UPF0102 protein FB468_0981, from Leucobacter, was the target of this minibinder design run. Its binding site combined a helix bearing arginines and hydrophobic side chains with a nearby strand and a loop rich in proline and glycine.

Target sequence: MNDALHTPNTAAPAAPAVPAVPAAPAAPAAPSGGSHNQRLGSLGERIAERQLVATGLSTLERNWRCRYGELDLIMKDGDTFVAVEVKTRSGTGYGSPLEAITPRKAARLRRLLLEWSTVTGNRARPLRVDAVGVTFGSPGGAPQVTHLRAVA

Starting binder, 68 residues: EEEEEEDEPDSEENKEAKMALIEKIMRLRARSGGSSSKEQVEAFYQFLQTLTYEELQLMYEVYQEMLQ

In silico complex, binder last:
């Protein structure tokens, strides 16, 4: 996707007197010493989040945990709450990172999102699970981002 | 009316450190021979500028490990 002049973002230059930099929530000190895979996963989640915000979603939670599990991202798309599962891969291996998202996994993620909506008082809103794959194919290359909507 | 003396001690220094890190990442891109158009290279550069210093450090470490 490198067509030069057209873009769905033709509105991008119009009025940014102040670039909208969302105030990042105060992140706890990153668990340094994390393994390569942990660091790669965290970076993929940040890339996925920024990509989805650019398409109009807004972030509600990062790394939300309860006693039954955790969700990578919880976002809002209009009136719908969206749990976003992010899978990240580096290298030129075959296969999509999203192949790890089975229907059983997606259903589990939806139950976790329902738990979140209950404990935060956001009941009776539509719920959705999306998956995002982030692939770092070569060092210094742009990551490839694939977004599958409504996998549950 | 107190004032003066406050420099934002980490504002300008953080920007310089951030730009240096972005340049390191772009050099890794050039070394690795990733195939991208000029528009993709420029878009990637602009994307890196939206990241925080901490995020850039993480990206640089990931790319360095991929080279090993």
């Amino acid at each position: 996707m490198n067509d030069a002049l057209h873009t769905p973002n033709t509105a991008a230059p119009a009025a940014p007197a102040v670039p909208a930099v969302p105030a990042a929530p105060a992140a706890p000190a990153a668990p340094s010493g994390g393994s390569h895979n942990q660091r790669l996963g965290s970076l993929g989640e940040r890339i996925a989040e920024r990509q989805l915000v650019a398409t109009g979603l807004s972030t509600l939670e990062r790394n939300w945990r309860c006693r039954y599990g955790e969700l990578d991202l919880i976002m809002k798309d209009g009136d719908t709450f969206v749990a976003v599962e992010v899978k990240t891969r580096s290298g030129t291996g075959y296969g999509s990172p999203l192949e790890a998202i089975t229907p059983r996994k997606a259903a589990r993620l939806r139950r976790l999102l329902l738990e979140w909506s209950t404990v935060t008082g956001n009941r009776a809103r539509p719920l959705r699970v999306d998956a995002v794959g982030v692939t770092f194919g070569s060092p210094g290359g742009a990551p490839q981002v694939t977004h599958l909507r409504a996998v549950a | 009316e107190e004032e003066e003396e406050e420099d934002e001690p980490d504002s300008e220094e953080n920007k310089e450190a951030k730009m240096a890190l972005i340049e390191k990442i772009m050099r890794l891109r050039a070394r690795s021979g990733g195939s991208s158009s000029k528009e993709q290279v420029e878009a990637f550069y602009q994307f890196l500028q939206t990241l925080t210093y901490e995020e850039l450090q993480l990206m640089y470490e990931v790319y360095q490990e991929m080279l090993q």

Nothing here was measured in an experiment: all structures and binding effects were computational predictions. In each trial, a script made swaps in the best design so far, and the result was compared with that design.

## Trial 1: Leu58 and Met59

The swaps p.Leu58Tyr + p.Met59Ile changed neighbors in the binder's third helix. Both original residues touched target Leu43, and Leu58 also met target Arg39. Predicted binding was weaker, and the pair was dropped. The variant could not be placed reliably on the target. An aromatic ring or a branched isoleucine may have crowded the target helix.

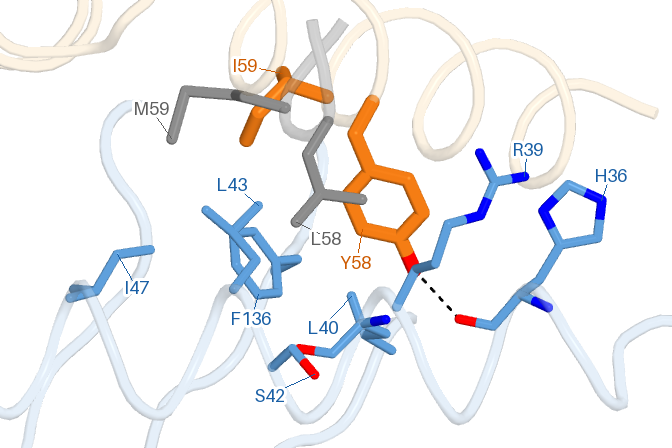
The swaps p.Leu58Tyr + p.Met59Ile, with old side chains in gray, new ones in orange, and target residues including Arg39 and Leu43 in blue. Only one of the repeated predictions is pictured each time, with dashes for its possible hydrogen bonds; the text follows the consensus of the predictions, so the two can differ.

## Trial 2: Leu28 and Met59

In p.Leu28Met + p.Met59Val, the first-helix leucine had only grazed target Pro139, while the methionine lay against target Leu43. Predicted binding hardly changed, so the starting design stayed. The binding geometry was uncertain, leaving no contacts to interpret.

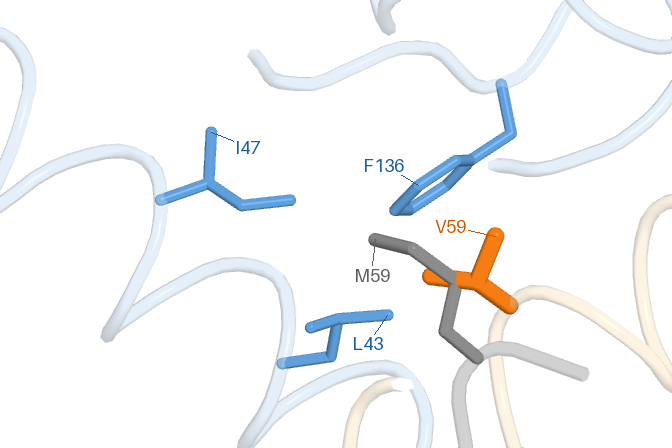
The p.Met59Val swap beside target Leu43, Ile47 and Phe136.

## Trial 3: Gly34 and Glu55

Next came p.Gly34Met + p.Glu55Asp. Gly34, in a binder loop, had no lasting contact, whereas Glu55 in the third helix formed salt bridges with target Arg46 and Arg50. Predicted binding was stronger, and both swaps were carried forward.

Met34 reached target Gly141, and Asp55 kept the bridge to target Arg46 while touching Leu43. Methionine offered a nonpolar surface that glycine lacked, and aspartate held the same charge on a shorter side chain. Either could have supplied the gain.

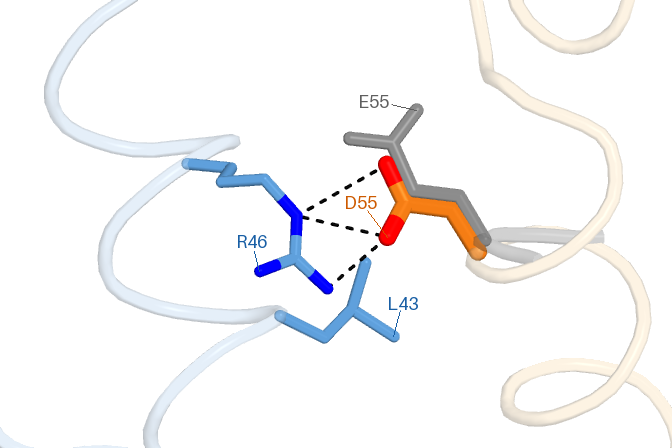
The p.Glu55Asp swap near target Leu43 and Arg46, with the old binder laid onto the new pose.

## Trial 4: Glu6 and Phe44

The pair p.Glu6Asp + p.Phe44Val altered a loop residue with no steady partner and a second-helix ring resting against target Gly140, Gly141 and Ala142. It was expected to hurt binding badly and was discarded. No dependable pose emerged. Glycines leave backbone exposed for a flat ring to cover, and valine was probably too small for that job.

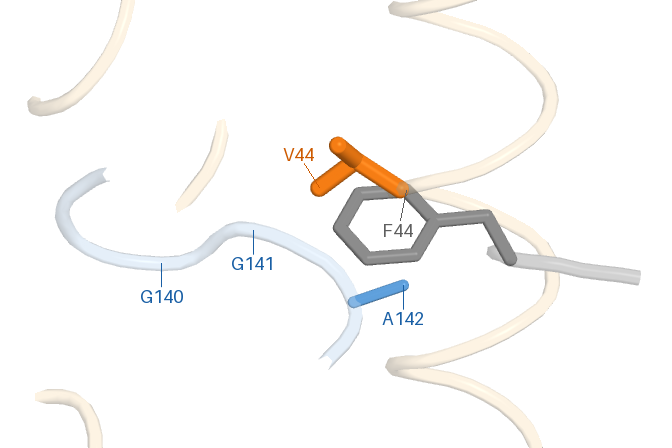
The p.Phe44Val swap beside target Gly140, Gly141 and Ala142.

## Trial 5: Glu6 and Met59

Before p.Glu6Gln + p.Met59Val, binder Glu6 made no regular contact and Met59 now leaned on target Phe136. The prediction was for weaker binding, and neither swap stayed. The variant's placement was unclear. Valine seemed the likelier cause because it sat at the interface, although it had brought no net loss in trial 2.

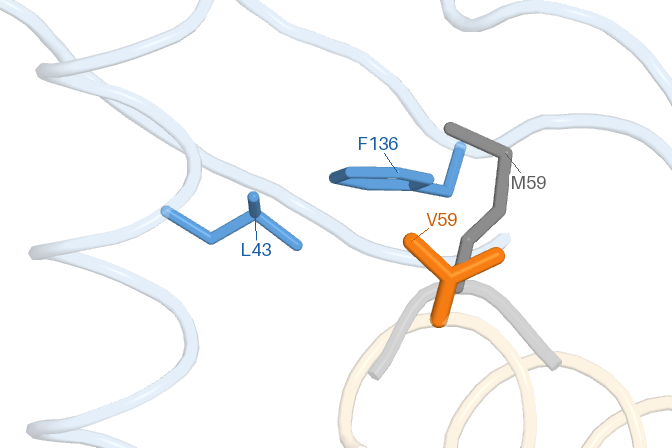
The p.Met59Val swap with target Leu43 and Phe136.

## Trial 6: Leu28 and Glu65

With p.Leu28Asp + p.Glu65Ala, the script replaced a leucine lying against target Pro139 and a third-helix glutamate hydrogen-bonded to target His36. Predicted binding weakened, so the pair was set aside.

The binder shifted: Asp28 found no stable partner, Ala65 only brushed target His36, and Met34 left target Gly141. Aspartate is a poor match for proline's nonpolar ring, and alanine's side chain cannot hydrogen-bond, so both may have contributed.

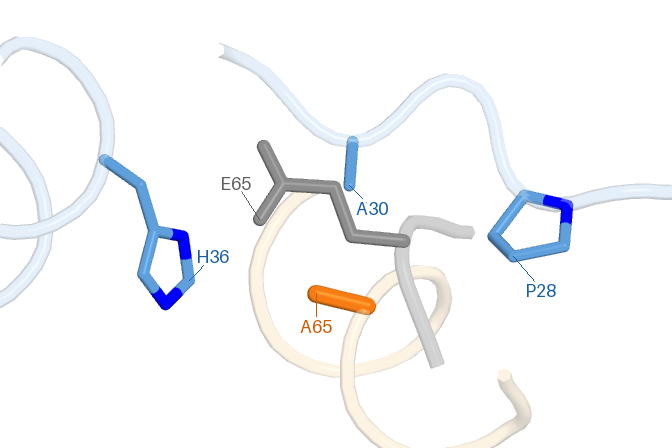
The p.Glu65Ala swap near target Pro28, Ala30 and His36, with the old binder laid onto the new pose.

## Trial 7: Phe44 and Met59

The swaps p.Phe44Tyr + p.Met59Gln changed the ring covering target Gly140 through Ala142 and the methionine touching target Phe136. Binding was predicted to be much weaker, and the variant was dropped. It had no trustworthy pose. Both swaps added polar groups, which may have been costly to bury without hydrogen-bond partners.

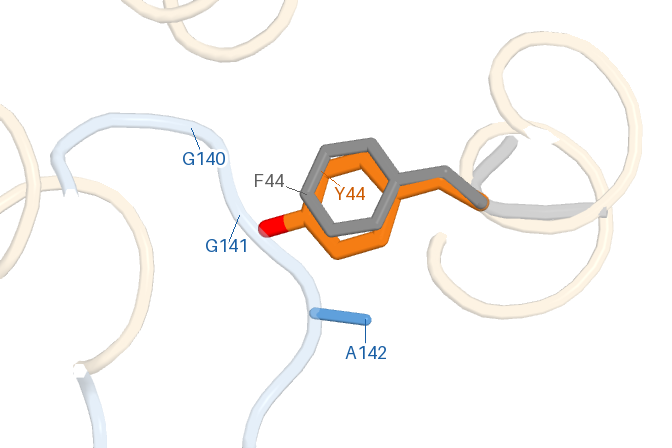
The p.Phe44Tyr swap beside target Gly140 through Ala142, with the variant laid onto the earlier pose.

## Trial 8: Glu61 and Tyr63

Both swaps in p.Glu61Arg + p.Tyr63Asp fell in the third helix. Glu61 had a salt bridge to target Arg39, while Tyr63 covered target Phe136 and Ser138 through Gly140 and hydrogen-bonded to the Gly141 backbone. The pair was expected to hurt and was not kept. New contacts could not be assigned, but losing the broad ring or reversing the charge could have explained the result.

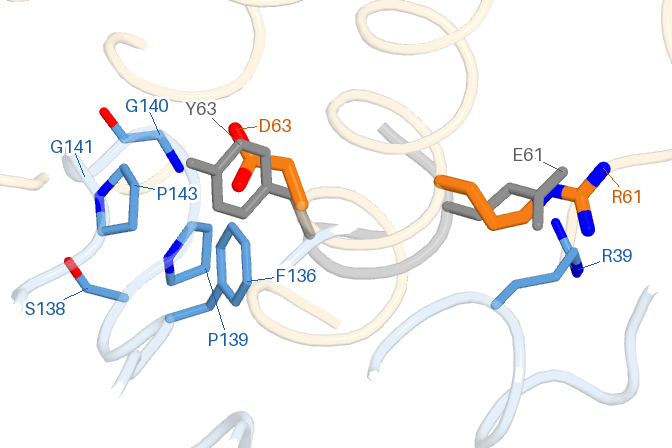
The swaps p.Glu61Arg + p.Tyr63Asp near target Arg39, Phe136 and Pro139, with the variant laid onto the earlier pose.

## Trial 9: Glu54 and Asp55

In p.Glu54Ser + p.Asp55Glu, third-helix Glu54 had no steady contact, while Asp55 touched target Leu43 and paired with target Arg46. Predicted binding fell sharply, and both swaps were discarded. The pose was unresolved. Together with trial 3, this suggested a preference for the shorter acid at position 55, though removing the neighboring charge may also have mattered.

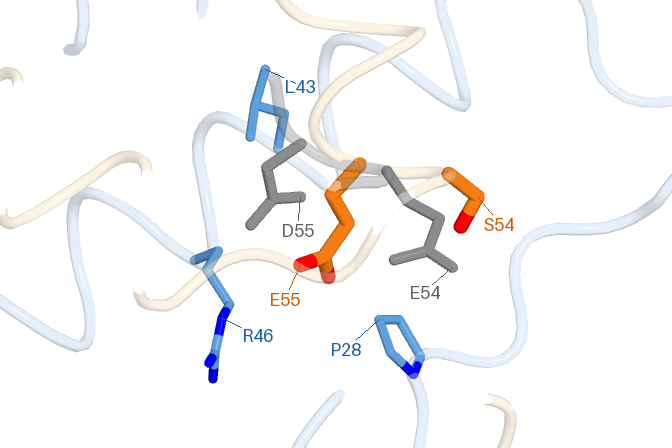
The swaps p.Glu54Ser + p.Asp55Glu with target Pro28, Leu43 and Arg46.

## Trial 10: Phe47 and Leu67

The pair p.Phe47Val + p.Leu67Trp replaced a second-helix ring touching target Pro143 and a leucine near the binder's end touching target Pro139. Modelled binding was weaker, leaving the best design so far unchanged. Without a reliable pose, a gap left by valine and crowding by tryptophan both remained plausible.

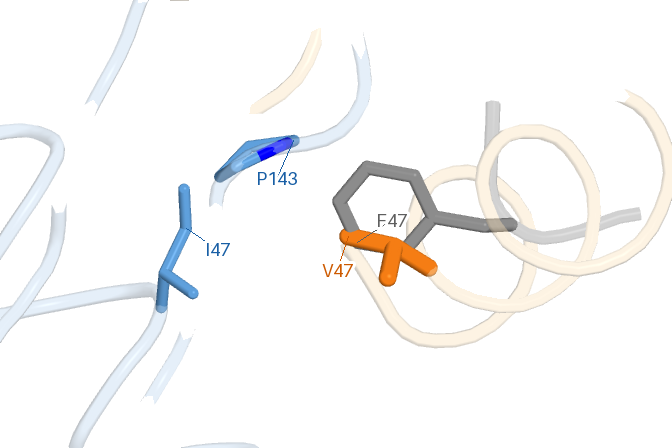
The p.Phe47Val swap beside target Ile47 and Pro143.

## Trial 11: Glu5 and Val62

The script then tried p.Glu5Pro + p.Val62Ile. Loop residue Glu5 had no lasting contact, and third-helix Val62 met target Phe136. Predicted binding was about the same, and the swaps were not adopted. Pro5 stayed disengaged, while Ile62 reached target Leu40 as well as Phe136. This hydrophobic patch apparently accepted an extra carbon without rewarding it.

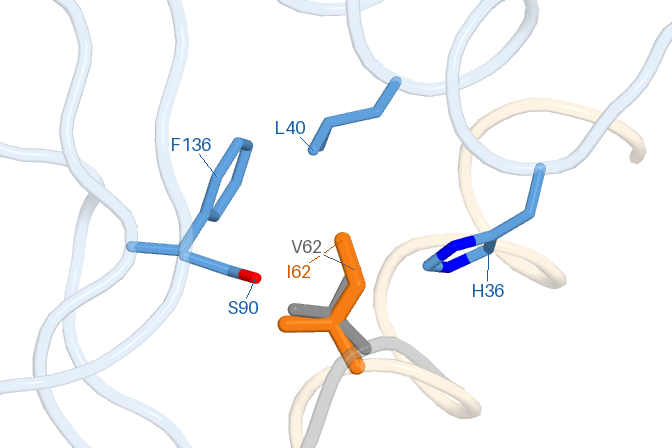
The p.Val62Ile swap near target His36, Leu40 and Phe136.

## Trial 12: Phe47 and Leu67

The swaps p.Phe47Leu + p.Leu67Tyr revisited the residues against target Pro143 and Pro139, respectively. They were expected to hurt binding and were left behind. Each new side chain still met the same proline, so the contacts did not explain the loss.

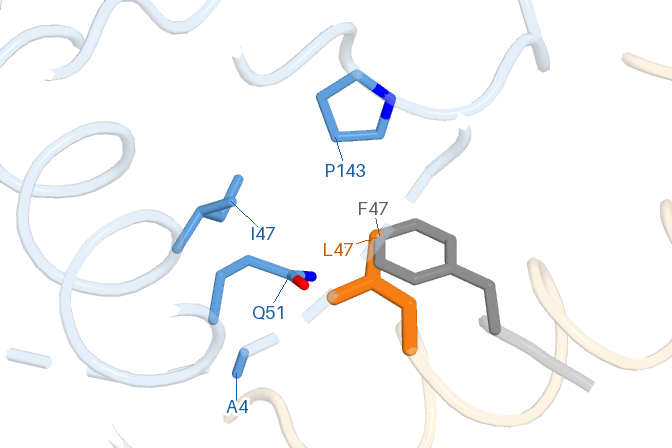
The p.Phe47Leu swap near target Ile47, Gln51 and Pro143.

## Trial 13: Gln40 and Met59

In p.Gln40Ala + p.Met59Ala, alanines replaced a second-helix glutamine with no regular partner and the methionine against target Phe136. Predicted binding became much stronger, making this the best design so far.

The binder settled into a shifted pose. Ala59 met target Leu43, Ala40 skimmed target Gly140, Leu58 gained target Ser42, and Phe47 gained target Ala142. Smaller side chains may have let the surfaces fit more closely. That would agree with the lack of gains in trials with isoleucine, valine or glutamine at position 59, but neither alanine was tested alone.

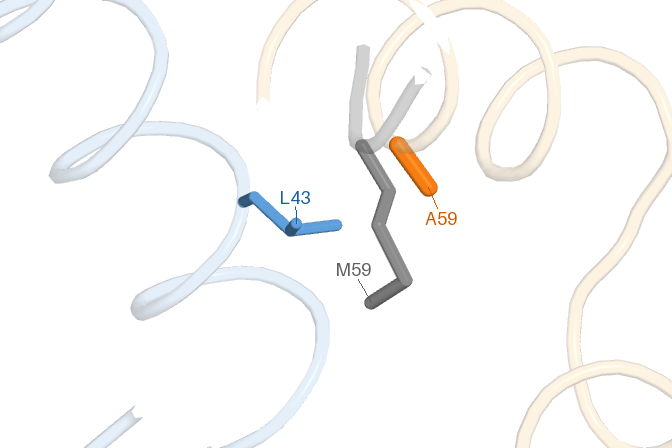
The p.Met59Ala swap beside target Leu43, with the old binder laid onto the new pose.

## Trial 14: Ala59 and Glu65

Before p.Ala59Val + p.Glu65Leu, Ala59 sat against target Leu43, and Glu65 had a hydrogen bond to target His36 and a salt bridge to target Arg39. The computed result was far weaker binding, and the pair was rejected.

The pose moved. Val59 made only glancing contact with target Leu43 and Phe136, as did Leu65 with target His36. Leucine could not replace the polar interactions, and valine's branching may have pushed the helices apart.

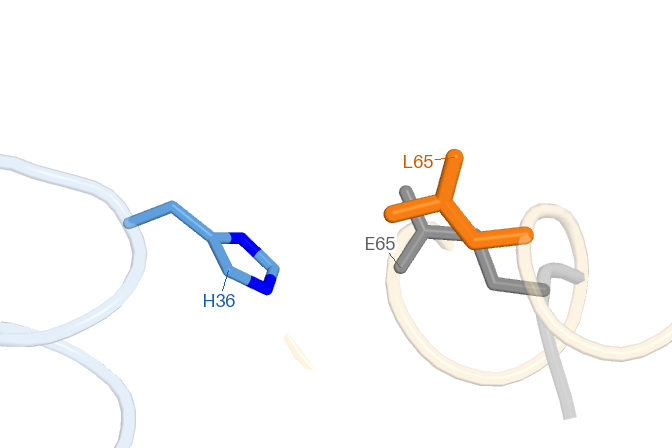
The p.Glu65Leu swap beside target His36, with the old binder laid onto the new pose.

## Trial 15: Leu58 and Val62

The pair p.Leu58Glu + p.Val62Ile changed residues that both touched target Arg39 and Leu43, with the leucine also meeting target Ser42 and the valine target Leu40. It was expected to hurt greatly and was dropped. No clear pose was found. Burying a charge against target Leu43 seemed the likelier problem, since Ile62 had been tolerated in trial 11, although that was before the binder shifted.

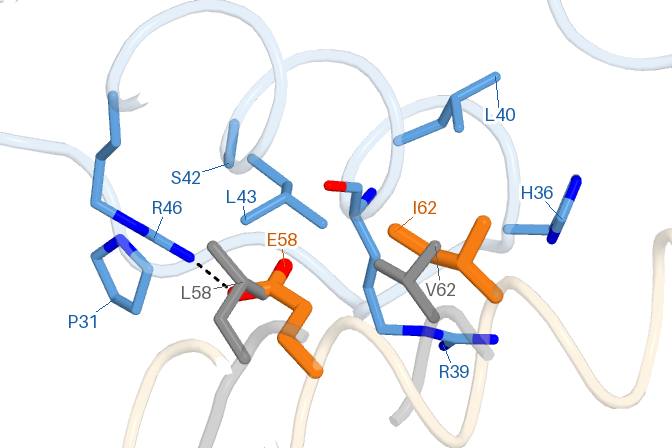
The swaps p.Leu58Glu + p.Val62Ile near target Arg39, Leu40, Ser42 and Leu43.

## Trial 16: Thr50 and Glu61

In p.Thr50Leu + p.Glu61Arg, the second-helix threonine had a backbone hydrogen bond to target Arg50, and the glutamate a salt bridge to target Arg39. Binding was predicted to be stronger, and both swaps were kept.

Leu50 lay along target Arg50 and Gln51, while Arg61 scarcely reached target Arg39. Binder Asp55 lost a salt bridge to target Arg50. Leucine's contact with the nonpolar stretches of those long side chains may have outweighed the lost bridges. The result also made Asp63 the stronger suspect in trial 8.

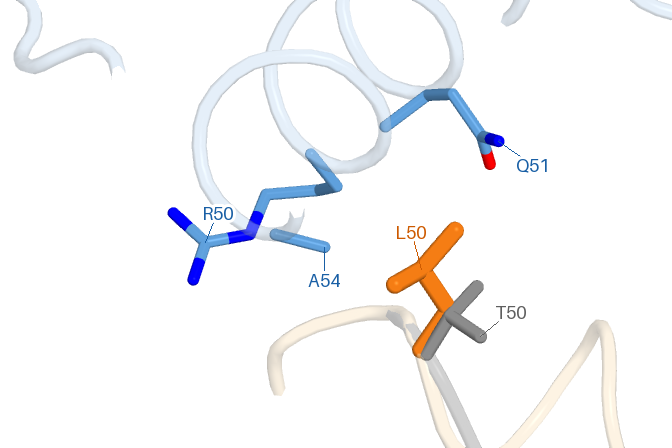
The p.Thr50Leu swap near target Arg50, Gln51 and Ala54, with the old binder laid onto the new pose.

## Trial 17: Asp7 and Glu39

The swaps p.Asp7Leu + p.Glu39Ala removed acids from a binder loop and the second helix, neither in steady contact with the target. Predicted binding was essentially unchanged, and they were not retained. Although the pose shifted, neither new residue engaged the target, which probably accounted for the lack of effect.

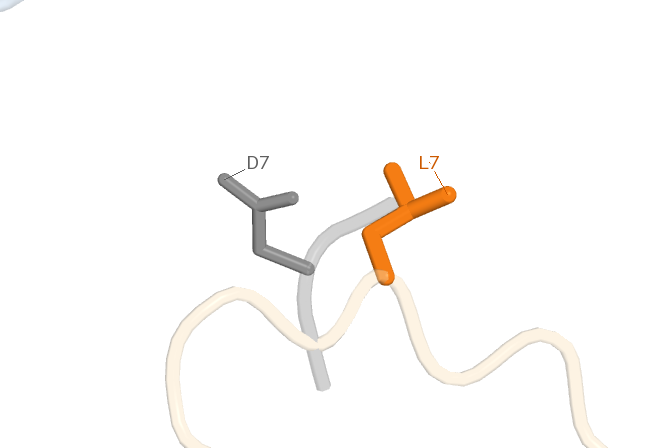
The p.Asp7Leu swap, with the old binder laid onto the new pose and no target residue close enough to draw.

## What this target wants

The best design overall came from trial 16: EEEEEEDEPDSEENKEAKMALIEKIMRLRARSGMSSSKEAVEAFYQFLQLLTYEDLQLAYRVYQEMLQ

It carried p.Gly34Met + p.Gln40Ala + p.Thr50Leu + p.Glu55Asp + p.Met59Ala + p.Glu61Arg. Its predicted binding was far stronger than the starting design's, and its interface was modelled with confidence.

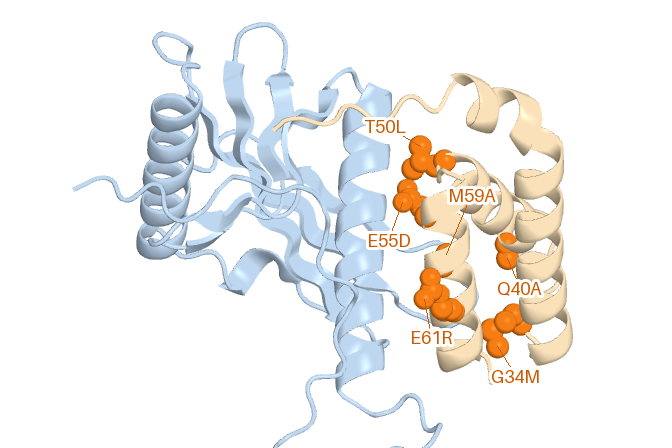
The final complex, with the target in pale blue, the binder in pale orange, and side chains that differ from the start as orange spheres.

Along the target helix, the predictions favored a compact hydrophobic strip flanked by acids. Binder Leu58, a small Ala59 and Val62 gathered around target Leu43. At one end, binder Asp55 paired with target Arg46, and at the other, binder Glu65 engaged target His36 and Arg39. An acid at position 61 appeared dispensable. Binder Leu50 and Leu51 extended the nonpolar surface toward target Ile47, Arg50 and Gln51.

Against the target's proline and glycine loop, the predictions favored phenylalanines at binder positions 44 and 47, supported by nonpolar Met34, Met66 and Leu67, a small Ala40, and a hydrogen bond from Arg29 to the target's Gly140 backbone. Binder Tyr63 was retained, although it was no longer among the main contacts.

Because the swaps came in pairs, these preferences remained inferences. The predictions argued against enlarging Ala59, putting a charge or a large ring at 58, replacing either phenylalanine, enlarging Leu67, placing aspartate at 28 or 63, lengthening Asp55, or removing the acid at 65.